Client: The target is 1-methylthio-D-xylulose 5-phosphate methylsulfurylase from Rhodospirillum rubrum.

Target sequence: MSDSNDDRPFRPFQSQYRWPGVDLLAYKEEGSAPFRSVTRQVLFSGNGLTGELRYFEVGPGGHSTLERHQHAHGVMILKGRGHAMVGRAVSAVAPYDLVTIPGWSWHQFRAPADEALGFLCMVNAERDKPQLPTEADLAMLRADDAVAAFLDGLAG

Starting minibinder: NEAAKRRLRRMRREFNAKMAAKRAAGDARWRRQREAAGGKLSPEQRRAQQAEKRQHNRELRREDIAFMRKFFDYAEDNGVNPADFSI

Folding the sequences together gives this model.
């Protein structure tokens, strides 16, 4: 992989949601069935930008970590279908949908068993560490029936 | 440095494989229940299976949260921002 002299302004889209010169950050190994199954590609970072744009892909049957934090996300779905939870809102998502995740909102994305879910995610470059839910947090979230179904993996 | 990141990736990979196996075992149990019922569950059987699935998924979620807490702690202890390993 080349550095500065190969960082031209144009990096044409390739099949399978890949771009020239962008590393795929994954830990899926041979023989591993998916559980979390999330890969990340950093598309834009640095170069005078105070934000960072990433492409994430959640493999079939996978999910992102259930978390919250001060920094917000702006999300656009590019590939597949699935479900997202933001705070107490749960929705099916499909390509080109926008998902706003305000600071301190619990959130998680889930891919269905037969299809990957891929999305662009915009964040601040400087960002705080995630918080994970306590049992009390989970109990509060489950008070909403749609959220409980989402958390239990039965939303569809 | 890079050694810590490699360790984190290995930890996540091994945990994910374990959890995937537990999900597969659950899926196999549900499939056997359907087969034993002649391919179609009664309304009562379906309700019971859904309750089993809910409990199974809650147990997996608790294990996942416990793992991620240890994972993020390890990242911090080794100078790696935990946000680099989440959305």

Consultant: Every structure and every shift in binding discussed here is a computational prediction, unconfirmed by measurement.

Client: How does the first candidate, N16W + D84T, compare with the start?

Consultant: It ranks far worse, so the start remains the reference. In the binder's first helix, Asn16 only grazes the target, whereas Trp16 lies against target Phe35 and Ser37. Binder Met19 and Arg23 lose contact with Phe35. In the binder's tail, Thr84 keeps a backbone hydrogen bond to target Arg40 but lacks aspartate's salt bridge to Arg127. Crowding, the lost charge or both could be responsible.

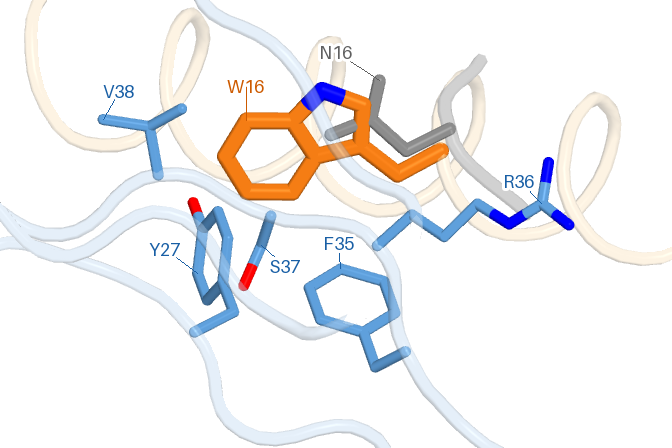
N16W near target Phe35 and Ser37, with the old side chain gray, the new one orange and target residues blue. Each close-up shows one of several predicted models, with close polar atoms joined by dashes; the description keeps to bonds found in a majority of the models.

Client: What about R61L + F72Y?

Consultant: This candidate is expected to be a stronger binder and becomes the reference. Both positions lie in the second helix. Leu61 gives up arginine's salt bridge to target Asp152, but still touches Leu151 and removes a positive charge near Arg142. Tyr72 keeps the ring contacts with target Pro130 and Leu132 and adds a hydrogen bond to Glu67. Reduced repulsion and the new hydroxyl may each help.

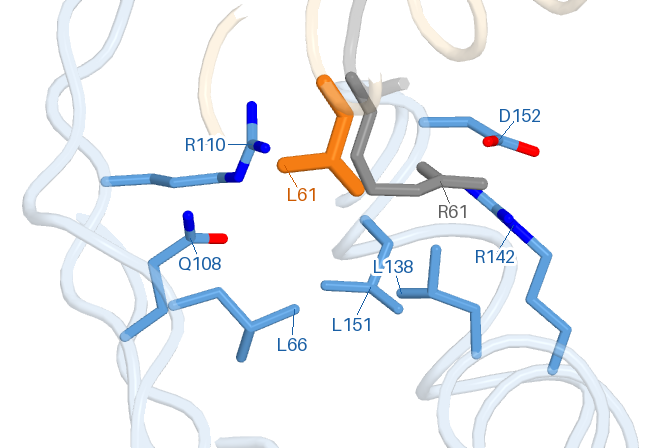
R61L among target Arg142, Leu151 and Asp152.

Client: And R9W + N81F?

Consultant: The pair is predicted to be neutral and is not kept. Binder Trp9 extends arginine's contact with target Tyr27 to Leu25 and Ala26. In the tail, Phe81 rests against target Arg127, whose backbone formerly hydrogen-bonded to the asparagine. The extra aromatic surface brings no apparent net gain.

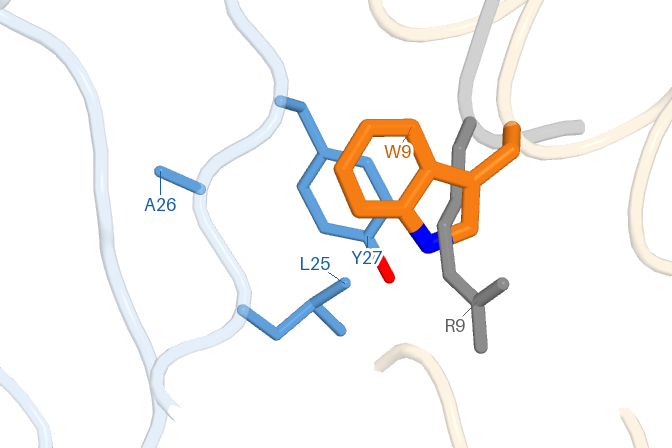
R9W beside target Leu25, Ala26 and Tyr27.

Client: How does R9A + F85Y fare?

Consultant: It ranks about level with the reference, which stays. Binder positions 9 and 85 both touch target Tyr27 before and after substitution, suggesting that this contact needs neither a long arginine nor an added hydroxyl.

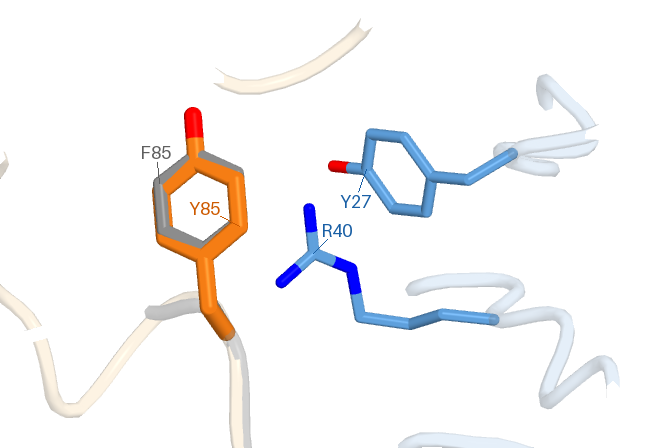
F85Y with target Tyr27 and Arg40.

Client: What does R12Q + M68Y do?

Consultant: Predicted binding is essentially unchanged, so neither is carried forward. Binder Gln12 loses most of arginine's contact with target Tyr27. In the second helix, Tyr68 covers target Thr65 and Leu132 as methionine does, so that site seems to accept a ring.

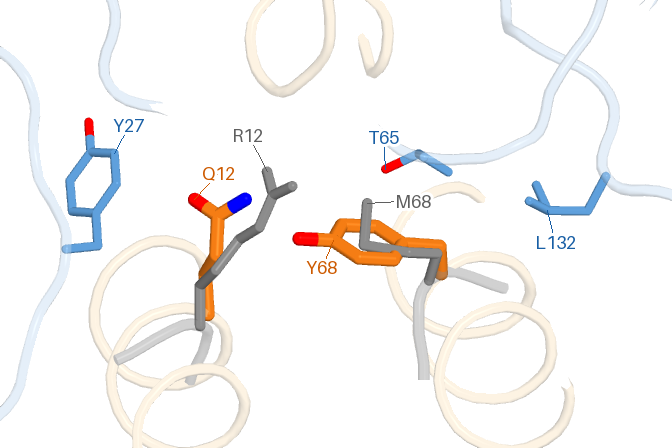
M68Y and R12Q with target Tyr27, Thr65 and Leu132.

Client: And R12M + F85Y?

Consultant: That ranks better and is the new reference. Binder Met12 lies along target Arg36, whereas the arginine touched Tyr27. Nearby, binder Asn16 gains a hydrogen bond to that same Arg36, and Met19 meets target Phe35. Tyr85 has no stable contact in this model. Since F85Y also appears in a neutral candidate, methionine is the likelier contributor, though it is not isolated. An uncharged, hydrophobic chain may suit the stalk of target Arg36 better than arginine or glutamine does.

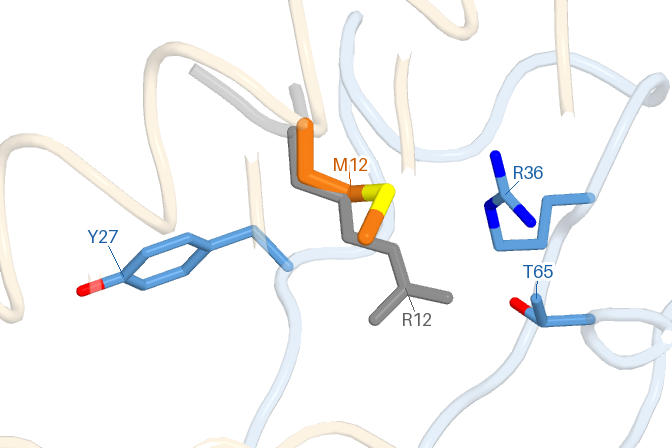
R12M near target Tyr27 and Arg36.

Client: What happens with Q50H + D64W?

Consultant: A weaker binder is expected, and the reference holds. Binder position 50 has no lasting target contact either way. Asp64, in the second helix, touches target Phe35 and forms a salt bridge with Arg36, while Trp64 instead meets target His63, Ser64 and Thr65. Binder Met12 and Asn16 also lose Arg36, so disruption around that residue is a plausible cause.

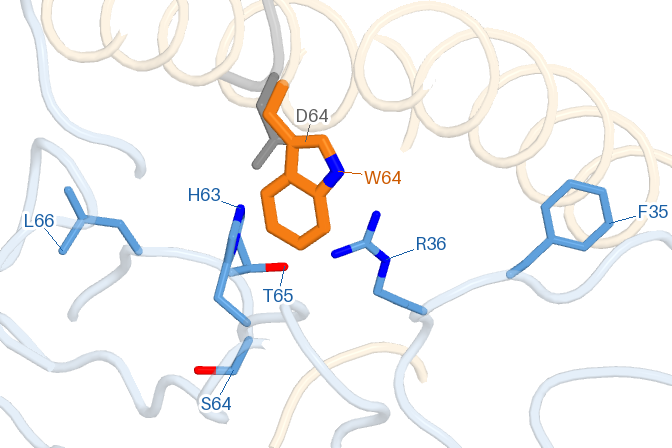
D64W among target Arg36, His63, Ser64 and Thr65.

Client: How about R13A + A20G?

Consultant: It ranks slightly better, so both substitutions join the reference. In the first helix, Ala13 settles against target Tyr27, which the arginine only brushed, while Gly20 largely loses alanine's contact with target Pro34. Binder Arg9 now reaches target Leu25 and Tyr27. Smaller side chains may let the helix sit a little more snugly.

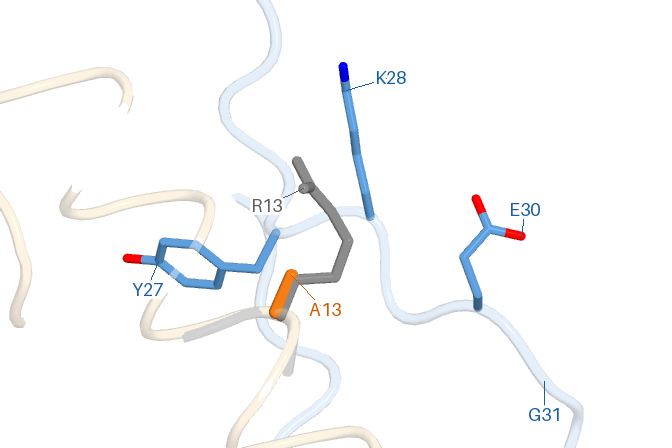
R13A beside target Tyr27, Lys28 and Glu30.

Client: What is the prediction for M68Q + D73W?

Consultant: The pair is predicted to be deleterious and is dropped. Binder Gln68 retains contact with target Thr65 and Leu132 and hydrogen-bonds to Arg36, but brings a polar group into a partly hydrophobic site. Trp73 loses aspartate's salt bridge to target Lys129 and finds no stable partner. Either change could carry the cost.

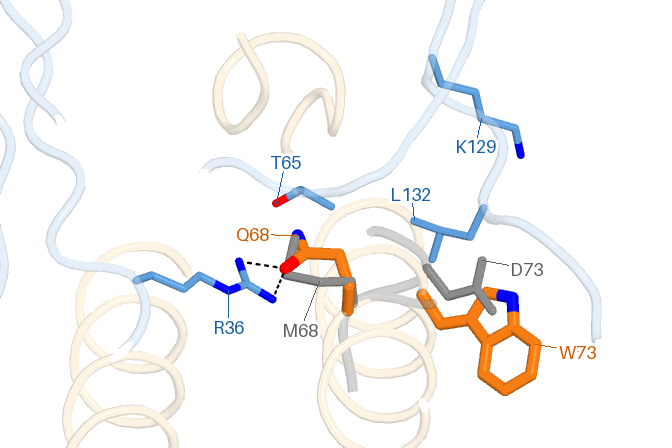
M68Q and D73W with target Arg36, Thr65, Lys129 and Leu132.

Client: And M68V + A83Q?

Consultant: This one ranks far worse, leaving the reference in place. Binder Val68 still touches target Thr65 and Leu132 but no longer reaches Arg36. In the tail, Gln83 adds hydrogen bonds to target Arg127 and the Asp128 backbone, where alanine simply rested against Arg127. Valine's short, branched shape may fit this helical site poorly, but the contacts don't explain so large a drop, and Gln83 cannot be cleared.

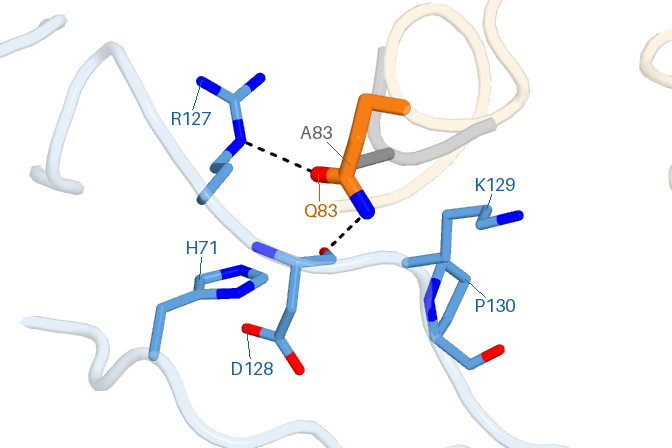
A83Q near target Arg127 and Asp128.

Client: Where does R9A + N16D rank?

Consultant: About the same as the reference, so it is not adopted. Binder Asp16 turns asparagine's hydrogen bond with target Arg36 into a salt bridge, while Ala9 keeps target Tyr27 but loses Leu25. The cost of stripping water from a new charge may offset its attraction.

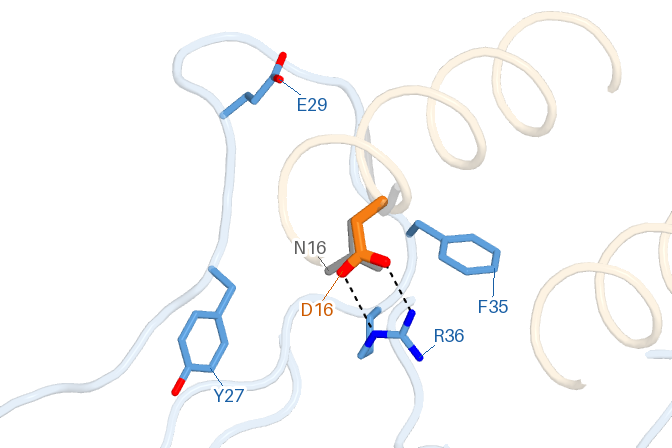
N16D with target Phe35 and Arg36.

Client: What if the pairing is N16D + S86A?

Consultant: That is also predicted to be neutral, and the reference stands. Binder Asp16 again pairs with target Arg36, and Ala86 loses serine's hydrogen bond to target Glu67. The effects may both be small, or they may cancel.

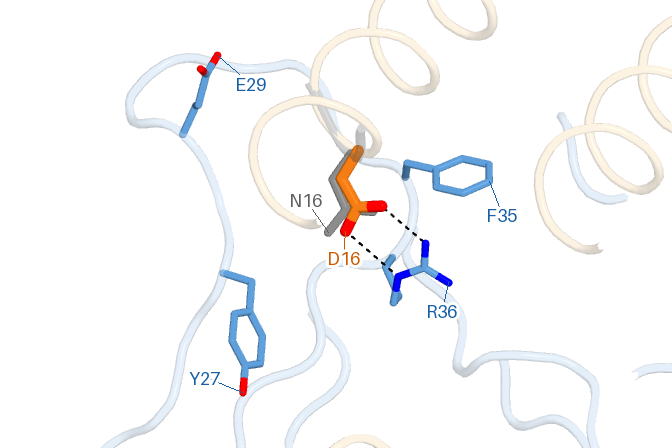
N16D near target Tyr27, Glu29 and Arg36.

Client: How does L61I + I87Y compare?

Consultant: It is expected to be a weaker binder and is set aside. The binder's terminal Ile87 nestles among target Phe56, Ser64, His107, Phe109 and Phe119, with its backbone hydrogen-bonded to Arg54 and His73. Tyr87 leaves that pocket for target Leu25, Tyr27, Val38 and Arg40, perhaps because it is too bulky. Binder position 61 also shifts, from target Leu66 to Leu138 and Leu151, so the vacated pocket is a likely cause rather than an established one.

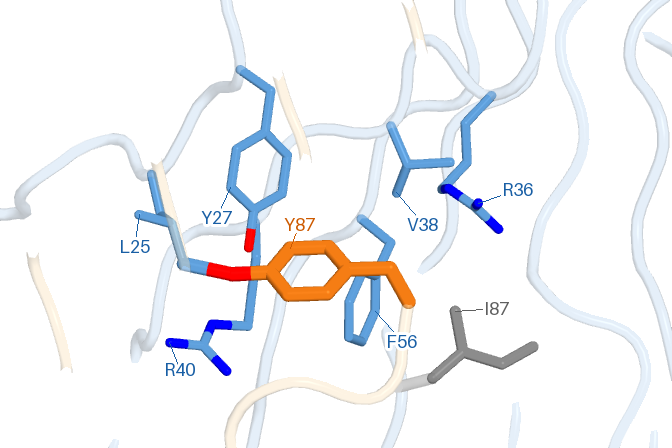
I87Y, with the old binder overlaid on the new pose, near target Tyr27, Val38, Arg40 and Phe56.

Client: And N16D + A83G?

Consultant: The ranking hardly moves, and neither substitution is kept. Binder Asp16 forms its salt bridge with target Arg36, again without evident benefit. Gly83 trades alanine's contact with target Arg127 for a backbone hydrogen bond to it, suggesting that the methyl group is dispensable.

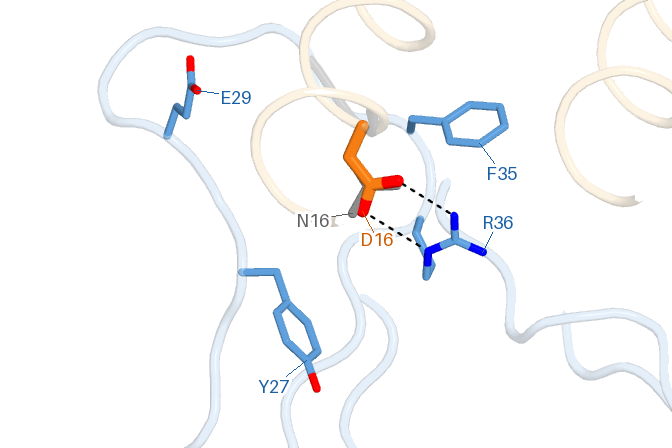
N16D alongside target Tyr27, Phe35 and Arg36.

Client: Which design is best overall?

Consultant: The one carrying R12M + R13A + A20G + R61L + F72Y + F85Y. It ranks far better than the start, and its interface is predicted with confidence.

Its sequence is: NEAAKRRLRRMMAEFNAKMGAKRAAGDARWRRQREAAGGKLSPEQRRAQQAEKRQHNRELLREDIAFMRKFYDYAEDNGVNPADYSI

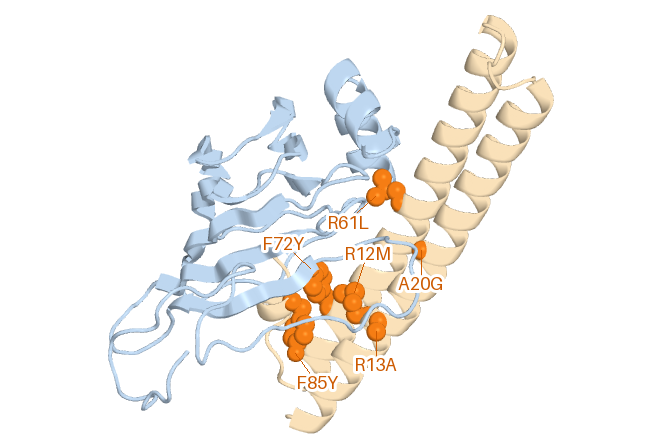
The whole final complex, with the target pale blue, the binder pale orange and side chains that differ from the start as orange spheres.

Client: What does this target want from a binder?

Consultant: The substitutions come in pairs, so individual preferences are inferences. Along target Tyr27, Phe35 and Arg36, the predictions favor a first helix with methionine at 12, small residues at 13 and 20, and asparagine or aspartate at 16. Position 9 is tolerant.

In the second helix they favor leucine at 61, a large, mostly hydrophobic side chain at 68, and tyrosine at 72 to reach target Glu67. Around these, binder Asp64 pairs with target Arg36, and binder Asp73 and Glu76 with target Lys129. Binder Arg58 and Arg62, never varied, pair with target Asp152 and Glu135.

In the tail they favor a small residue at 83, aspartate at 84 facing target Arg127, and isoleucine at 87 in the aromatic pocket. They argue against giving up the aspartates at 64, 73 and 84, putting bulky rings at 16 or 87, or using valine or glutamine at 68.